# Reshaping a nanobody against a DUF7882 protein

The starting design was a 115-residue nanobody (VHH) with no well-defined placement on its target, a DUF7882 domain-containing protein from Mycobacteriaceae. All structures and binding effects here were computed rather than measured, and could be mistaken.

Target sequence: MATLRCGEQDLPLTFTNEFLAHLQVAVHRRFAHAGGFFVTGTHPVSDGHEATVSYWLGPTTPLVFSYDIRNESGERIPPVTLDHEEIEAMLEAMDRPVGVHLTGEVWLTFRDRV

Starting nanobody: QVQLQESGGGLVQAGGSLRLSCAVSGITVSSAVMYWYRQAPGKQRELVAIIDVPGDTKYADSAKGRFTISRDNTKNTVYLQMDNLKPEDTAVYYCNALRLLRHYWGQGTQVTVSS

Folding the sequences together gives this model.
């Protein structure tokens, strides 16, 4: 599975090659001239419960982007095609208090954005 | 280029059923969070149903027990089955995809429920 390691631990979030490839480009561009940002996602924290968690990524955070080469059937996964507008959307999101939201988090709440 | 095209709307009697379809190209429906929204005349657009990447579903209170969102990955299509329709369900229904951070919208399909 595709993973993002921050420091010594993989973030306990589900990533796709597509999401990580766009994030890697956005991180590269942001850290050239700006500070850290949050990655926000939902993950299990106990039986039957989930929590929304924000992880801080800064220019000095050791980051490792790990990509899947093959799917569960053993077929080679095609290279990610980058979408410039999605990269720009990530750069814009990085300036928001909750940062970049993972896919599947949209219903969590625009009401709770503070 | 991502395109979403809704179909299956129309005029139906109260208590009837409709199935809306959203044909998607340019992205894979199983790799995006898929939504149905609706907008009645003079009202704000409201969320109706969600199917996320793992396939888990959530519904607005007004839709629970009557509407079912589903997807067919081989046809790259998302459905909204609407049962026990009421005049309050009259609206333009929109399909929406969240691929990464951007939302992509269809043009909508009209559903009219007569009493």
């Amino acid at each position: 599975m595709a993973t993002l390691r921050c420091g010594e631990q993989d973030l306990p979030l589900t990533f796709t090659n597509e999401f990580l490839a766009h994030l890697q480009v956005a991180v590269h561009r942001r850290f050239a001239h700006a500070g850290g940002f949050f990655v926000t996602g939902t993950h299990p924290v106990s039986d039957g419960h989930e929590a929304t968690v924000s992880y801080w990524l800064g220019p000095t955070t050791p980051l490792v982007f790990s990509y899947d080469i093959r799917n569960e059937s053993g077929e080679r996964i095609p290279p990610v095609t980058l979408d410039h507008e999605e990269i720009e959307a990530m750069l814009e999101a990085m300036d928001r208090p909750v940062g970049v939201h993972l896919t599947g988090e949209v219903w969590l709440t625009f009401r709770d954005r503070v | 280029q991502v395109q979403l095209q809704e179909s299956g709307g129309g005029l139906v009697q109260a208590g009837g059923s409709l199935r809306l379809s959203c044909a998607v190209s340019g992205i894979t429906v199983s790799s995006a969070v898929m939504y149905w929204y609706r907008q009645a005349p003079g009202k704000q657009r409201e969320l109706v149903a969600i199917i996320d990447v793992p396939g888990d579903t959530k519904y607005a209170d007004s839709a629970k027990g009557r509407f079912t969102i589903s997807r067919d990955n081989t046809k790259n299509t998302v459905y909204l089955q609407m049962d026990n329709l009421k005049p309050e369900d009259t609206a333009v229904y929109y399909c929406n995809a969240l691929r990464l951070l951007r939302h992509y919208w269809g043009q909508g399909t009209q559903v009219t429920v007569s009493s």

Residues are numbered sequentially along each chain, not by an antibody scheme. Every mutation was in the nanobody, and each trial was compared with the parent sequence, the best design up to that point.

## Trial 1: R102Y

The R102Y variant, altered in CDR3, had lower predicted affinity than the parent sequence. It traded a flexible, positively charged side chain for a neutral aromatic ring. Neither design settled into a reliable pose, so no particular contact could explain the difference. The arginine stayed.

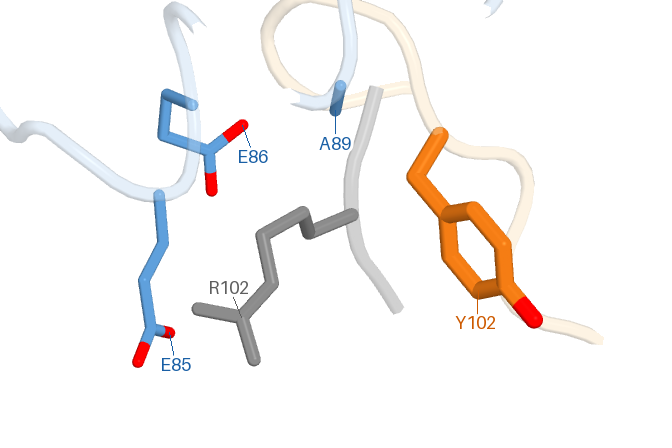
R102Y near target E85, E86 and A89, with the old side chain in gray, the new one in orange and target residues in blue. These views use one predicted model apiece and draw its polar contacts as dashes; the text counts only contacts that most of the models share.

## Trial 2: L101M

When L101M was applied in CDR3, binding was predicted to strengthen. A credible pose now emerged: M101 lay against target A89, M90, V100 and H101, and its backbone hydrogen-bonded to target E86. Unbranched, flexible methionine probably fitted this largely nonpolar patch better than leucine. This became the parent sequence.

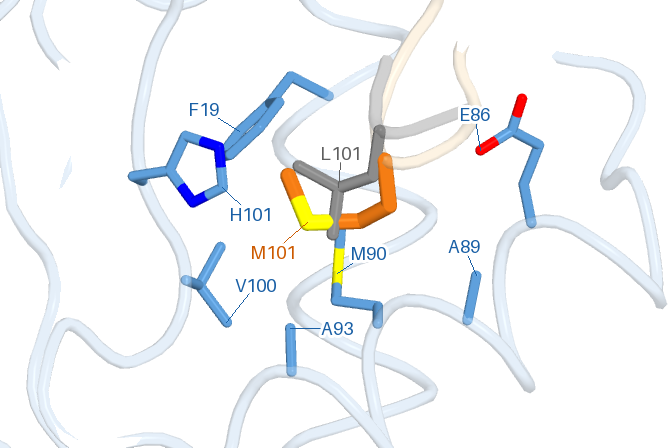
L101M among target F19, E86, A89, M90, V100 and H101.

## Trial 3: S31K

Predicted binding went down sharply with S31K in CDR1. The serine had only grazed target E18, and although a lysine might seem a natural partner for that glutamate, the variant lost its defined pose. A long, charged side chain may have been hard to accommodate at this edge, so serine was kept.

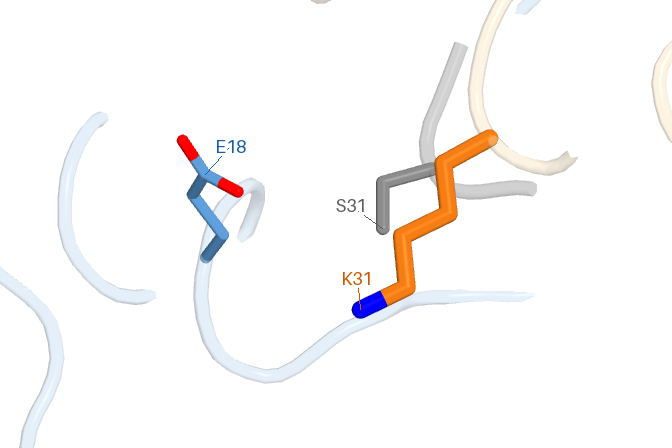
S31K beside target E18.

## Trial 4: R99Y

With R99Y in CDR3, predicted affinity fell. R99 had formed salt bridges with target E18, D83 and E86, and had also packed against D83. Tyrosine cannot balance that cluster of negative charge, which plausibly explains why the variant had no dependable pose. It was dropped.

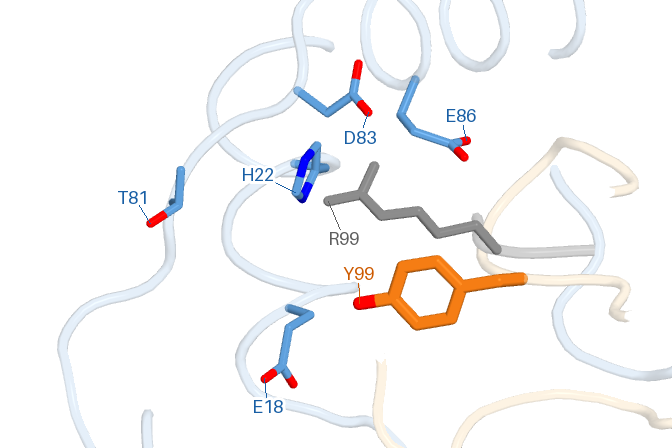
R99Y with target E18, H22, D83 and E86.

## Trial 5: R99N

The R99N variant also had lower computed affinity than the parent sequence, and its placement was again uncertain. Asparagine is polar, but short and neutral. With both a large and a small uncharged replacement faring worse, the acidic target residues seemed to call for arginine's charge and reach. R99 remained.

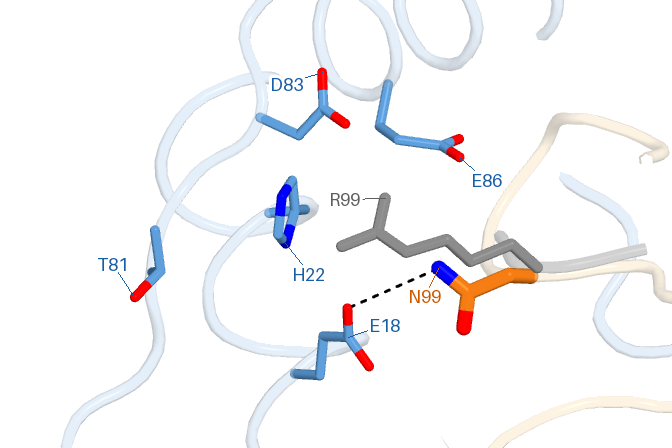
R99N with target E18, H22, D83 and E86.

## Trial 6: D52E and L100A

When D52E in CDR2 and L100A in CDR3 were applied together, binding was expected to weaken. D52 had made no persistent target contact, whereas L100 had nestled among target E18, F19, H22 and E86. The variant had no clear pose. Losing leucine's packing was a plausible cause, but the two mutations were not separated, and neither was kept.

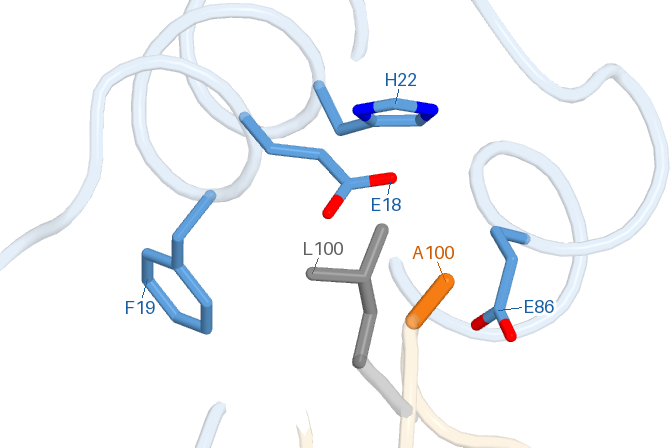
L100A near target E18, F19, H22 and E86, with the variant laid onto the earlier design's pose.

## Trial 7: L100Y

Predicted binding dropped steeply with L100Y, and the complex lost its defined arrangement. Leucine had occupied a space between helical target residues, including F19 and H22. Tyrosine's rigid ring and polar hydroxyl probably demanded more room than that space offered. The leucine stayed.

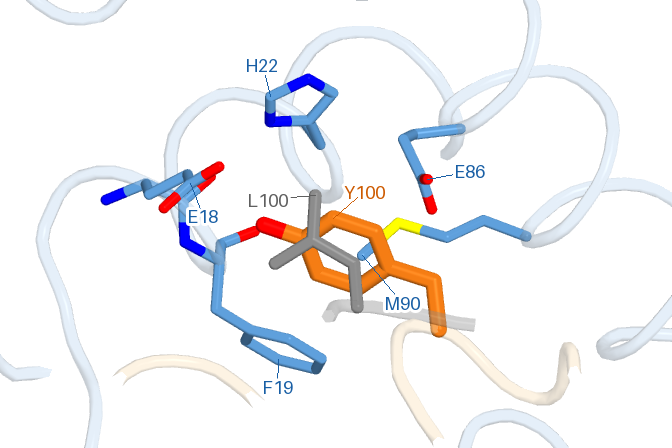
L100Y among target E18, F19, H22, E86 and M90.

## Trial 8: M101W

With M101W, computed affinity fell. Methionine had combined a backbone hydrogen bond to target E86 with packing around target A89 and M90, while the tryptophan variant could not be placed reliably. An indole is also hydrophobic, but was presumably too broad and stiff for this spot. Methionine was retained.

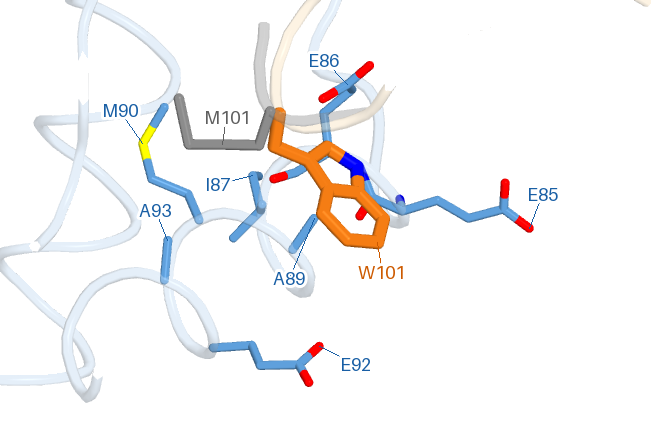
M101W near target E86, A89, M90 and A93, with the variant laid onto the earlier design's pose.

## Trial 9: V33H

The V33H variant, altered in CDR1, had higher predicted affinity than the parent sequence. Histidine rested on target T103 just as valine had, and binder Y35 gained a contact with target V106. The flat, polar ring may have seated the neighboring surface better, though the contacts offered only a partial explanation. H33 was carried forward.

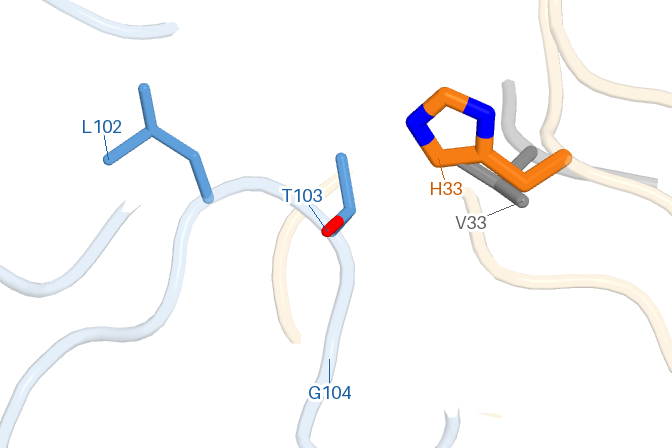
V33H beside target L102, T103 and G104.

## Trial 10: M101L

When M101L restored the original leucine, binding was predicted to weaken. Both side chains touched target A89, M90 and V100, and both kept the backbone hydrogen bond to target E86. The contacts therefore did not explain the loss, but the preference for methionine matched trial 2, and M101 stayed.

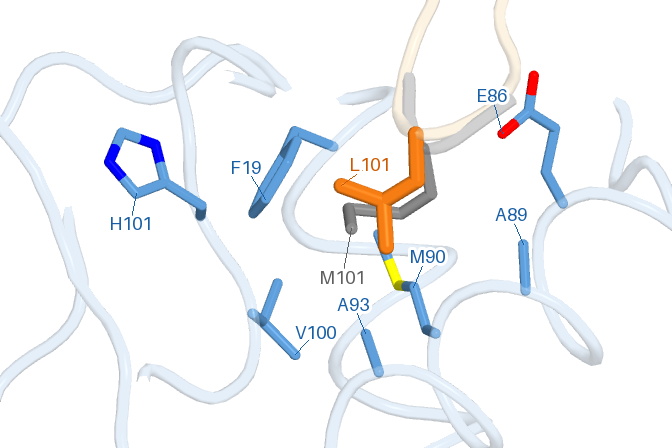
M101L among target E86, A89, M90 and V100.

## Trial 11: P54F and L98K

Predicted binding went up with P54F in CDR2 and L98K in CDR3. Proline had made no lasting contact, but F54 lay across target T14 and T16. L98 had simply packed on target T103. K98 kept that contact, reached target G104 and hydrogen-bonded to the backbone of target H101 and L102, as suits an amino group facing exposed carbonyls.

Binder H33 also gained a hydrogen bond to the target L102 backbone, while binder Y35 lost target V106. This trial could not divide the credit between the mutations, and both entered the parent sequence.

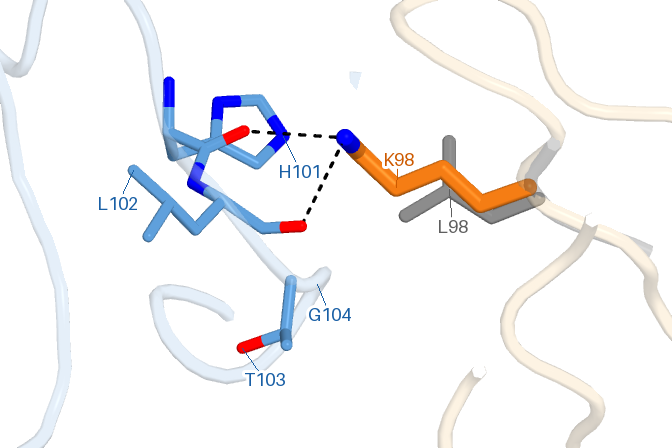
L98K beside target H101, L102, T103 and G104.

## Trial 12: L100Y

With L100Y in this newer parent sequence, predicted affinity again fell sharply. Leucine had still been packed among target E18, F19, H22 and E86, and tyrosine once more left no trustworthy pose. The repeat suggested a local size limit that gains elsewhere had not relieved. L100 was kept.

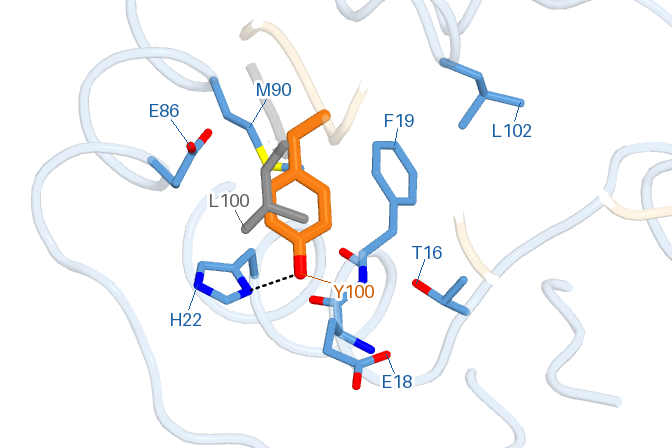
L100Y among target E18, F19, H22, E86 and L102.

## Trial 13: S31N

The S31N variant had about the same predicted affinity as the parent sequence. Asparagine gave up serine's glancing contact with target E18. Binder Y37 picked up target V106 and binder M101 reached target F19, while binder R99 lost its salt bridge to target E86. This edge seemed to tolerate a compact, neutral residue better than lysine, but with no gain, serine stayed.

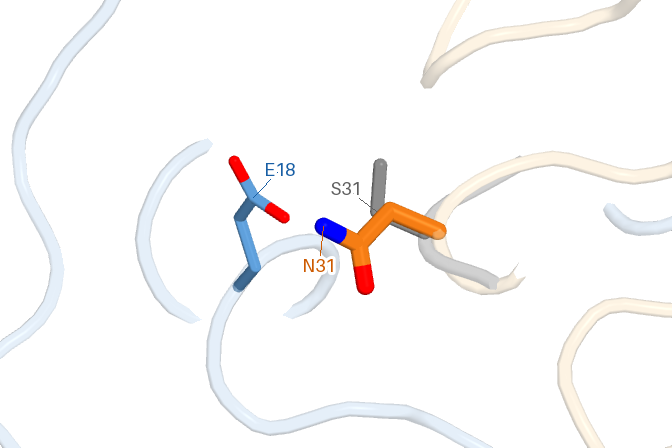
S31N beside target E18.

## Trial 14: H103Y

When H103Y was applied in CDR3, binding was expected to strengthen. The histidine had not engaged the target consistently. Tyrosine hydrogen-bonded to target H101 and W107 and packed against target H101, G104 and V114, probably helped by its longer reach and terminal hydroxyl. Binder M101 also gained target F19.

These additions apparently outweighed the loss of binder L47's contact with target W107 and of binder R99's salt bridges to target D83 and E86. Y103 joined the parent sequence.

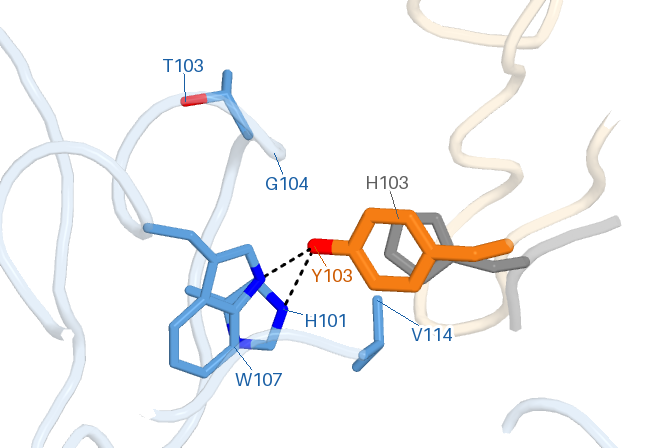
H103Y with target H101, G104, W107 and V114.

## Trial 15: R102T

Predicted binding went down with R102T. Arginine had packed along target E85 and E86, forming a salt bridge with E85. Threonine kept the backbone hydrogen bond to E86 and added another hydrogen bond there, but lost E85, and binder M101 slipped away from target F19. As tyrosine had also fared worse, a long, positive side chain seemed best suited to this acidic helix. R102 remained.

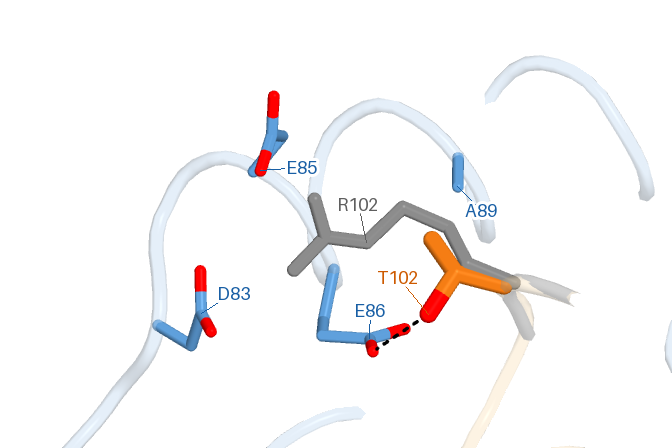
R102T near target D83, E85, E86 and A89.

## Trial 16: F54L and K98L

With F54L and K98L together, computed affinity fell a long way. F54 had covered target T14, F15 and T16, whereas L54 reached only T14. L98 could not make lysine's hydrogen bonds to the target backbone and merely brushed target H101 and G104. Binder V53 lost target T16, and binder M101 lost target F19. Two parts of the interface had loosened at once, so neither mutation could be blamed alone. Both were discarded.

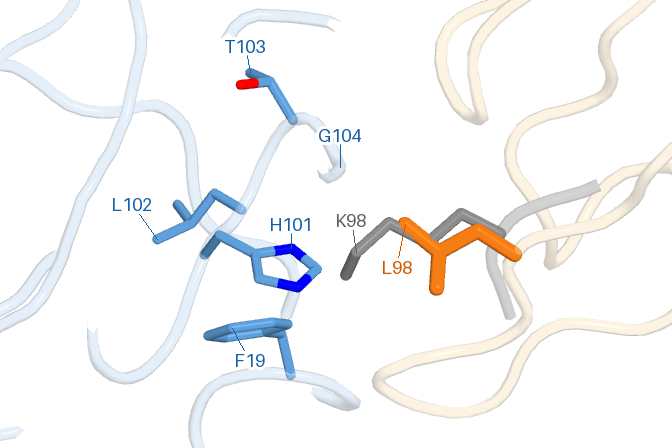
K98L near target H101, L102, T103 and G104.

## Trial 17: K58H

The K58H variant, altered in CDR2, had lower predicted affinity than the parent sequence. Lysine had formed salt bridges with target E50, on a strand, and target E105, in a helix. The shorter, mostly neutral histidine packed on target W107 instead, and binder M101 lost target F19. The new aromatic contact apparently did not make up for the charge pairing, so K58 stayed.

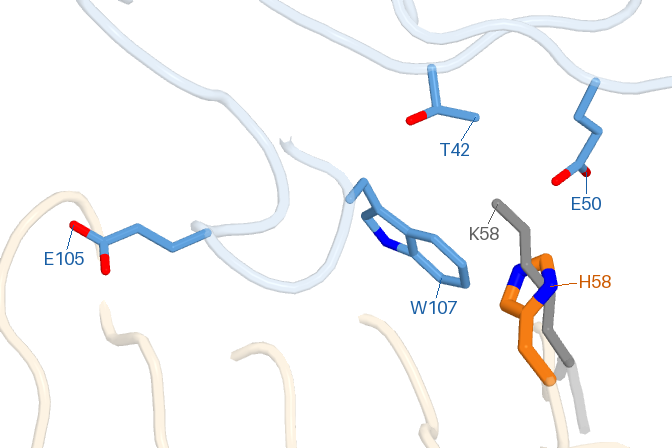
K58H with target T42, E50, E105 and W107.

## Trial 18: K98L

When K98L was applied alone, binding was predicted to weaken. Leucine still packed on target T103 but lost the hydrogen bonds to the backbone of target H101 and L102, and binder V53 lost target T16. This isolated a contribution from lysine, which was retained. The drop was smaller than in trial 16, suggesting that F54 contributed too.

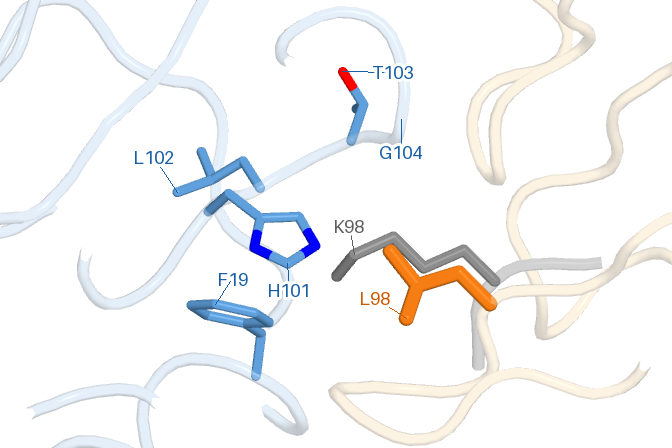
K98L near target H101, L102, T103 and G104.

## The final design and what this target wants

The best design came from trial 14 and carried V33H, P54F, L98K, L101M and H103Y. Its predicted binding was far better than the starting design's, although the modelled interface was only moderately certain.

Final nanobody: QVQLQESGGGLVQAGGSLRLSCAVSGITVSSAHMYWYRQAPGKQRELVAIIDVFGDTKYADSAKGRFTISRDNTKNTVYLQMDNLKPEDTAVYYCNAKRLMRYYWGQGTQVTVSS

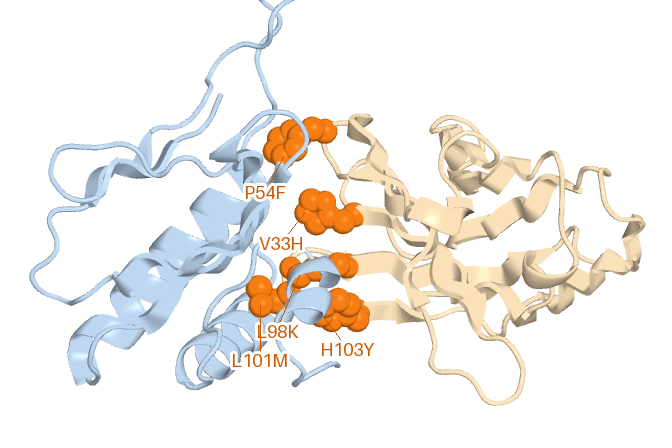
The final complex, with the target in pale blue, the binder in pale orange and side chains that differ from the start as orange spheres.

The predictions favored an interface carried mainly by CDR3. At its center, binder L100 and M101 supplied nonpolar side chains of moderate size, leucine against target F19 and H22, and flexible methionine against target A89, M90 and V100. Long, positive side chains were preferred at the acidic sites: binder R99 at target E18, binder R102 at target E85, and binder K58 between target E50 and E105.

Along the target's H101 to W107 stretch, the models favored side chains that both pack and hydrogen-bond, namely binder H33, K98 and Y103. An aromatic residue at binder position 54 appeared to suit the target's T14 to T16 loop, though it was never tested alone.

The predictions argued against bulky rings at binder positions 100 and 101, leucine at 98 or 101, lysine at 31, and giving up the positive charge at 58, 99 or 102.